Mutations in a minibinder directed at the selenium metabolism protein YedF

The site on the bacterial selenium metabolism protein YedF posed a mixed chemical problem. A loop bearing cysteine and proline lay beside aliphatic side chains on helices, bordered by lysines and an arginine, so a binder had to cover nonpolar surface while accommodating nearby charge. All structures and binding effects described here were computed rather than measured.

Target sequence: MNNVVDARGLSCPLPVLKAKEAIEKGDEKIEVLVDNNTALENVTRLAKSKGFAVVHQKSVEGDWQIFISREKS

Starting minibinder, 86 residues: GPSYSIFDDERTLSELRRRLRRRVPDHDFTVTARGGILYVRVAGREYKVAAAARVENSRVSREKIIEVMAEILAEAIKEIVREAEQ

Here is the predicted structure of the unmutated complex.
Amino acid sequence: MNNVVDARGLSCPLPVLKAKEAIEKGDEKIEVLVDNNTALENVTRLAKSKGFAVVHQKSVEGDWQIFISREKS
Amino acid sequence: GPSYSIFDDERTLSELRRRLRRRVPDHDFTVTARGGILYVRVAGREYKVAAAARVENSRVSREKIIEVMAEILAEAIKEIVREAEQ
Repeated sequence: MNNVVDARGLSCPLPVLKAKEAIEKGDEKIEVLVDNNTALENVTRLAKSKGFAVVHQKSVEGDWQIFISREKS
Repeated sequence: GPSYSIFDDERTLSELRRRLRRRVPDHDFTVTARGGILYVRVAGREYKVAAAARVENSRVSREKIIEVMAEILAEAIKEIVREAEQ
């Protein structure tokens, strides 16, 4: 079961904070939903700074899906 | 109407500056806030980020918001300096 963090409609830095809390919980795979490019950039930046791999894709509704996974050692 | 941010408040902005200084002590930068936008100047470049706290009720503490914003900006500053050195 993927851990899905819905951060659409939230102002910076709230999407990043929600993603950070999921990472700090110890989740190894996280999906974050955002609705603007600034949130996409900053969630990606934070996750990468913590050693996670990040890929993204646009949903059929036009929002961003951000897939965050812990990099293998 | 226009958006606004907790960072438009000078005490909050000063606290952000202090936390950011601790995270990136080796770089000269400035941070200002106007109209819900943070302006970071470093290495002859300007980075802008919309940091508007809209009229939504957030249950997240002010301290957590300041901390995560400092994390975001510190990483952005490092990227800007790295790119400027190329």

A script chose the binder mutations. Each design was made from, and compared with, the best sequence so far, termed the parent sequence.

In silico, M69Q lowered affinity for the target. Met69, in the binder's second helix, had rested against target loop residues Cys12 and Pro13, which glutamine only grazed. Binder Ala51 and Ala53 gained contact with that loop, but apparently too little to compensate, and the parent sequence was retained.

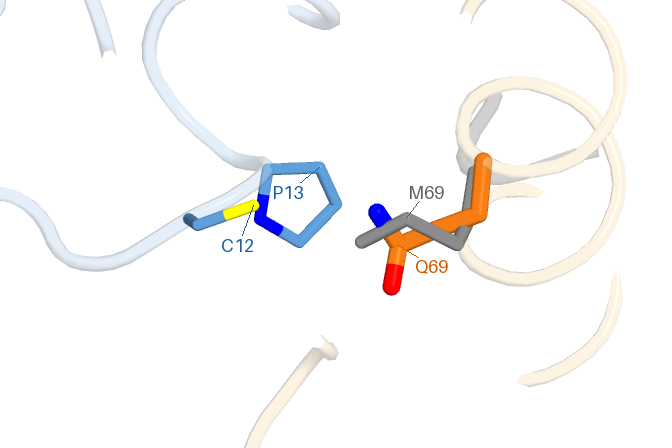
M69Q beside target Cys12 and Pro13, with the old side chain in gray, the new one in orange and target residues in blue. Dashes in these pictures mark polar contacts in a single prediction; the text counts only contacts that most of the models share.

For V68A/E71R, predicted binding became much worse, and no reliable pose emerged. In the parent helix, Val68 had covered target Pro13, Val16 and Leu17, while Glu71 paired with target Lys20 and Lys50. Lost nonpolar bulk and charge repulsion were both plausible causes, but could not be separated.

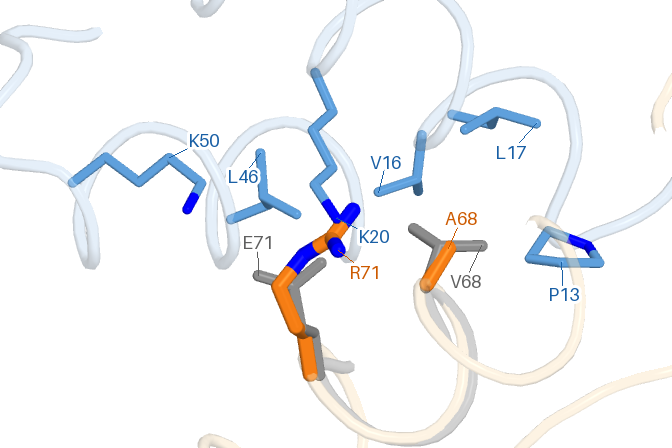
V68A/E71R laid onto the earlier pose, with target Pro13, Val16, Leu17, Lys20, Leu46 and Lys50.

The direction of predicted binding for A52Q/I72S was steeply downward, and the complex could not be modelled with confidence. Binder loop residue Ala52 had only brushed target Ser11 and Cys12, whereas helical Ile72 had lain against target Pro13, Val16 and Asn42. A small polar serine may have left that surface uncovered, although the glutamine could also have contributed.

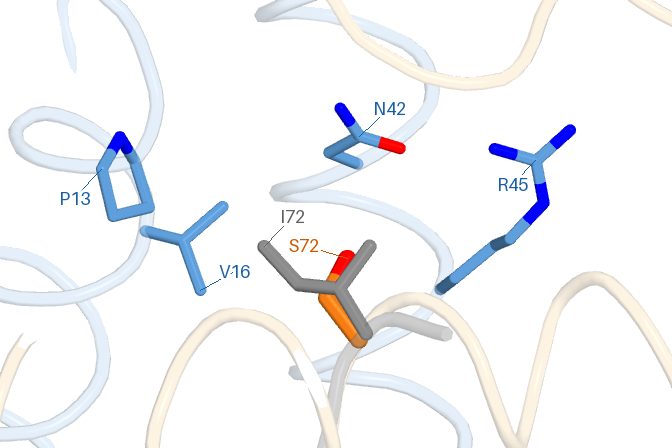
I72S with target Pro13, Val16, Asn42 and Arg45.

With V68A/M69F in place, the binder was predicted to underperform the parent sequence. Phenylalanine preserved the contacts with target Cys12 and Pro13, but alanine scarcely reached target Val16 and Leu17. This suggested a cost to shortening position 68, though neither mutation was tested alone.

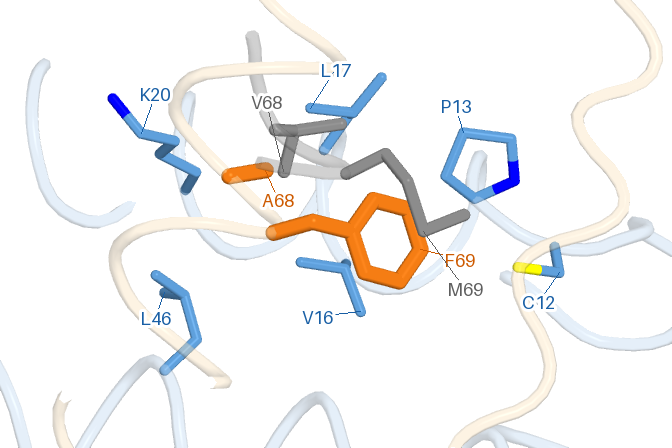
V68A/M69F with target Cys12, Pro13, Val16 and Leu17.

S58F/E71D pushed computed binding downward. Phe58, in a binder loop, added contact with target Leu14, and Asp71 kept the salt bridges to target Lys20 and Lys50. However, the shorter acid no longer packed against Lys20, and binder Lys64 and Ile65 lost their packing with target Leu17 and Leu14, respectively, possibly outweighing the gain.

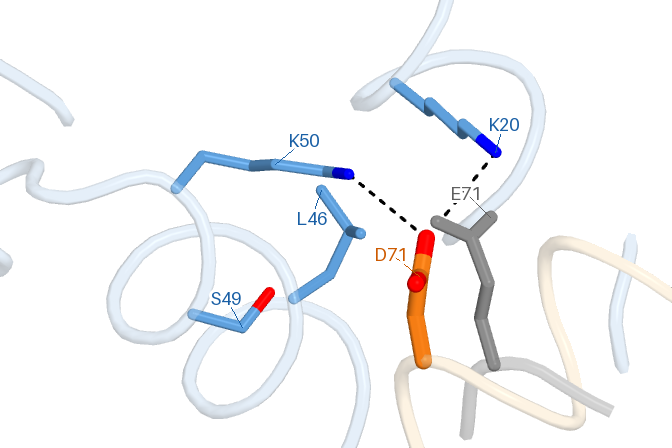
E71D with target Lys20, Leu46, Ser49 and Lys50.

In terms of predicted binding, I65W was a large step backward from the parent sequence. Ile65, in the second helix, had fitted against target Pro13 and Leu14. The variant gave no dependable pose, perhaps because the indole was too bulky for that space.

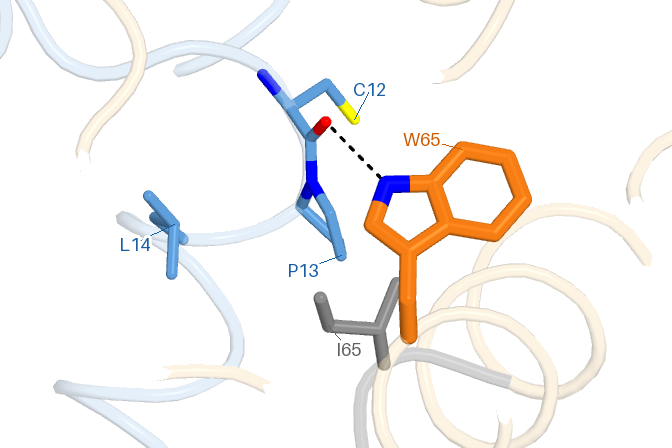
I65W with target Cys12, Pro13 and Leu14.

In silico, I65F sharply lowered affinity. The ring contacted target Cys12 and Pro13 instead of Pro13 and Leu14, while binder Val68 lost target Leu17 and binder Met69 lost target Pro13. Both aromatic substitutions thus suggested that extra bulk here unseated the helix.

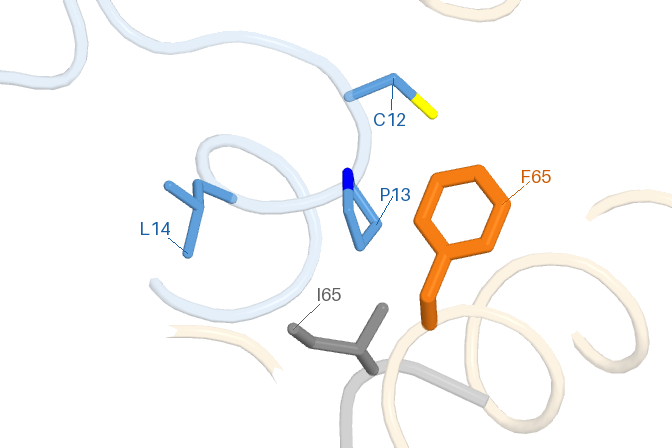
I65F with target Cys12, Pro13 and Leu14.

When it came to M69K, modelled binding became far worse, with no trustworthy placement of the binder. Lysine is long and flexible like methionine, but bringing its charge against target Cys12 and Pro13 probably carried a desolvation cost.

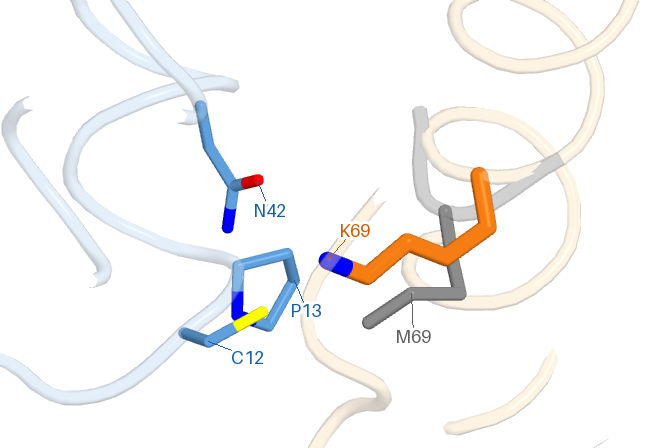
M69K with target Cys12, Pro13 and Asn42.

For E71W, the direction of predicted binding was upward, and this design became the parent sequence. Tryptophan gave up the salt bridges to target Lys20 and Lys50 and lay against target Arg45 and Leu46. Binder Ala50 also gained a backbone hydrogen bond with target Cys12. A broad ring covering this target helix appeared to be worth more than the ion pairs, which often contribute little when exposed to water.

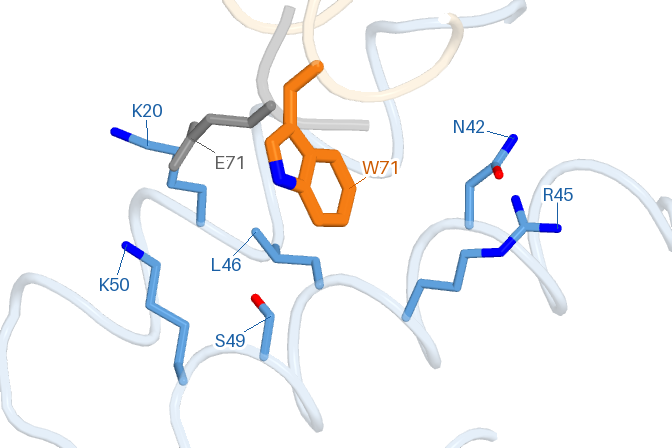
E71W with target Lys20, Arg45, Leu46 and Lys50.

With E75L in place, the binder was expected to bind less well than the parent sequence. Like the glutamate, this helical leucine contacted target Arg45, and it also reached Ser49. However, binder Trp71 lost Arg45, and binder Ala50 and Ile72 lost their interactions with target Cys12, so the local gain seemed to come at a wider cost.

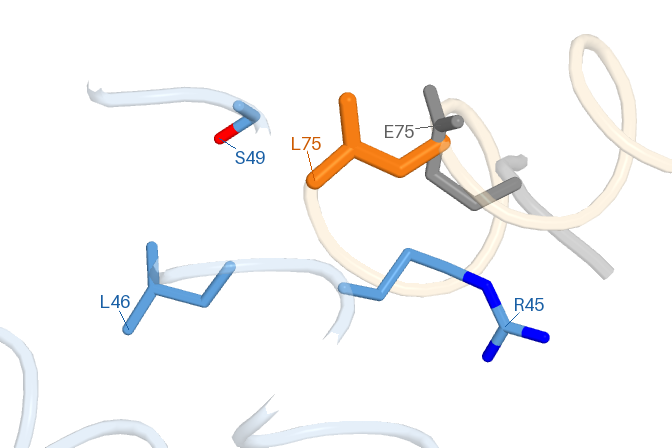
E75L with target Arg45, Leu46 and Ser49.

I37E drove predicted binding far downward. Neither residue at this position in the binder's second strand made a persistent target contact. Nevertheless, target Cys12 lost its packing with binder Val49 and its backbone hydrogen bonds with binder Ala50 and Ala52. The new charge may have disturbed the sheet supporting that segment.

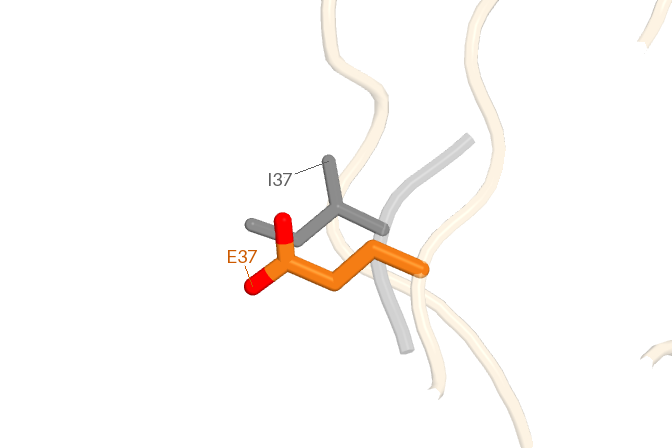
I37E, with no target residue near enough to be drawn.

In terms of computed binding, M69Q/E75L was an improvement over the parent sequence, and both mutations were carried forward alongside E71W. Gln69 touched target Pro13 but gave up methionine's contact with Cys12, while Leu75 stayed against target Arg45. The pose shifted: binder Ala51 replaced Ala50 and Ala52 as the backbone partner of Cys12, and binder Val49 formed a backbone hydrogen bond to target Asn42. Each mutation had been unfavorable alone, although M69Q had been tested without Trp71. The gain therefore seemed to depend on the combination and its altered pose.

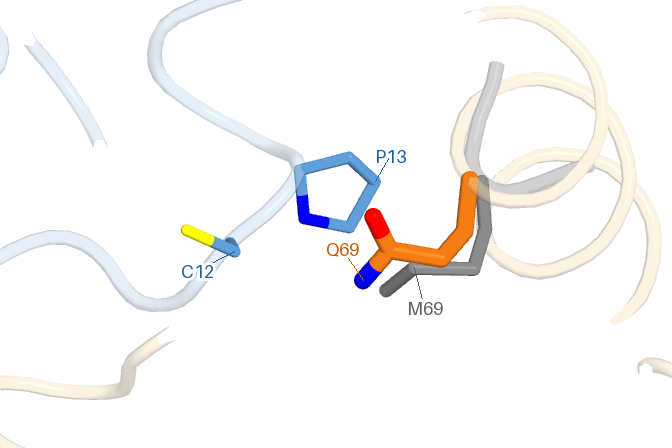
M69Q with target Cys12 and Pro13.

In silico, A76R raised affinity, and it joined the parent sequence. Arginine kept the alanine's contact from the second helix to target Arg45, despite bringing like charges together. Binder Gln69 also gained a hydrogen bond to the backbone of target Cys12. That bond or the longer side chain's packing may have offset the repulsion, but the contacts did not fully explain the result.

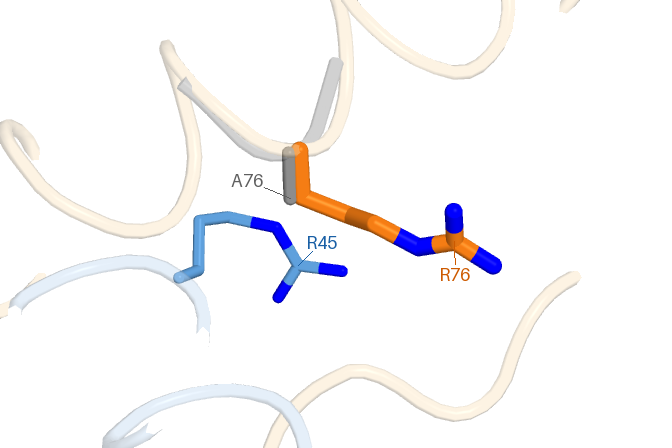
A76R with target Arg45.

For A51Y/Q69M, predicted binding became much worse. Tyr51 lost the backbone hydrogen bond between the binder loop and target Cys12, and only skimmed Cys12 and target Thr38. Met69 packed against target Cys12 and Pro13 but could not replace glutamine's hydrogen bond. Both changes removed bonds to the target loop, so neither could be singled out.

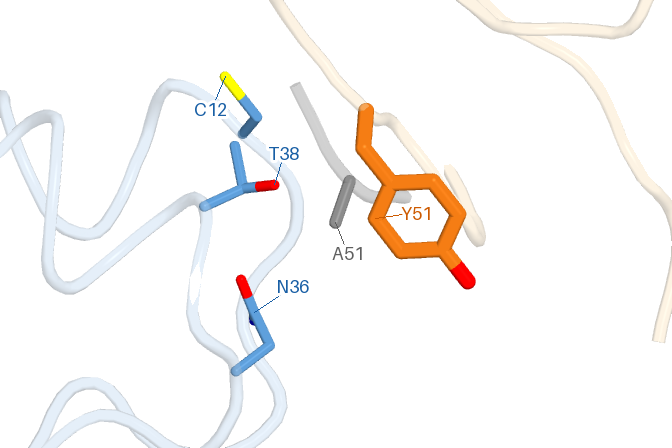
A51Y with target Cys12, Asn36 and Thr38.

The direction of modelled binding for I72S was sharply downward. Isoleucine had spanned target Val16, Asn42, Arg45 and Leu46. With serine, the binder adopted a different pose, placing this residue by target Gln57 and Phe67. This single mutation supported the inference that Ile72 anchored the binder at the original site.

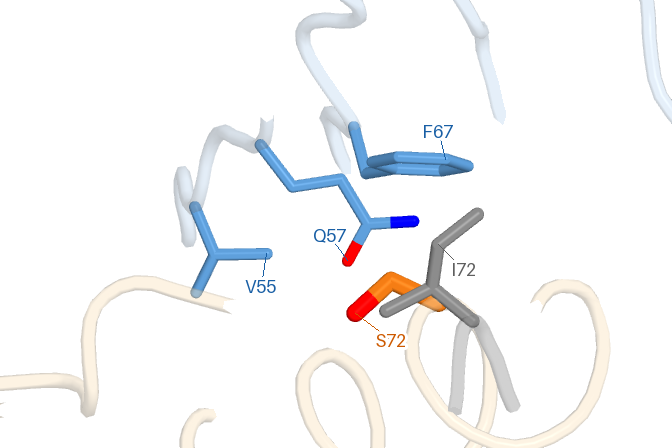
I72S, with the old binder laid onto the new pose, beside target Val55, Gln57 and Phe67.

With V49E in place, the binder was predicted to fall far short of the parent sequence. Valine, in the third strand, had made a backbone hydrogen bond to target Asn42. Glutamate also bonded to Asn42, but the pose shifted, separating binder Ala51 from its bond with target Cys12 and binder Ala53 from target Leu10. The longer, charged side chain probably displaced the adjoining binder loop.

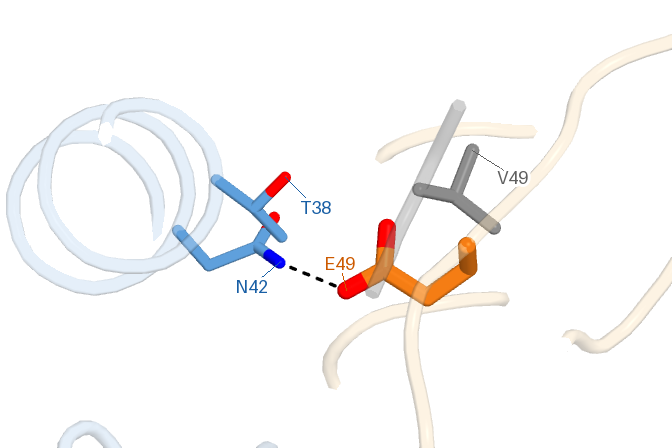
V49E with target Thr38 and Asn42.

The best design overall carried M69Q/E71W/E75L/A76R. It was predicted to bind far better than the starting minibinder, and its interface was modelled with confidence.

Final sequence: GPSYSIFDDERTLSELRRRLRRRVPDHDFTVTARGGILYVRVAGREYKVAAAARVENSRVSREKIIEVQAWILALRIKEIVREAEQ

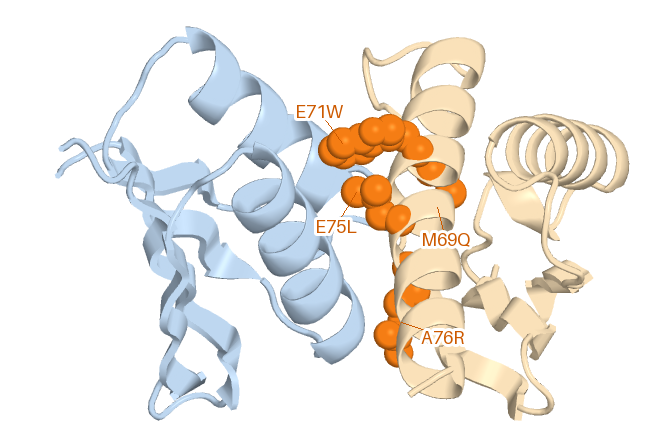
The whole final complex, with the target in pale blue, the binder in pale orange and side chains that differ from the start as orange spheres.

Taken together, the predictions favored a binder helix with branched aliphatic residues at its center: Ile65 on target Pro13, Val68 on target Pro13, Val16 and Leu17, and Ile72 reaching from target Val16 to Leu46. They preferred tryptophan to an acid at position 71, beside target Leu46 and Lys50. Binder Leu75, Arg76 and Glu79 surrounded target Arg45, combining packing with a salt bridge from Glu79. The target loop was held by hydrogen bonds to the Cys12 backbone from binder Ala51 and Gln69, although Gln69 and Leu75 were favored only together, with Trp71 present. The predictions argued against aromatic bulk at binder position 65, serine at 72, lysine at 69 and glutamate at strand positions 37 and 49, and, less certainly, against shrinking Val68 or enlarging Ala51.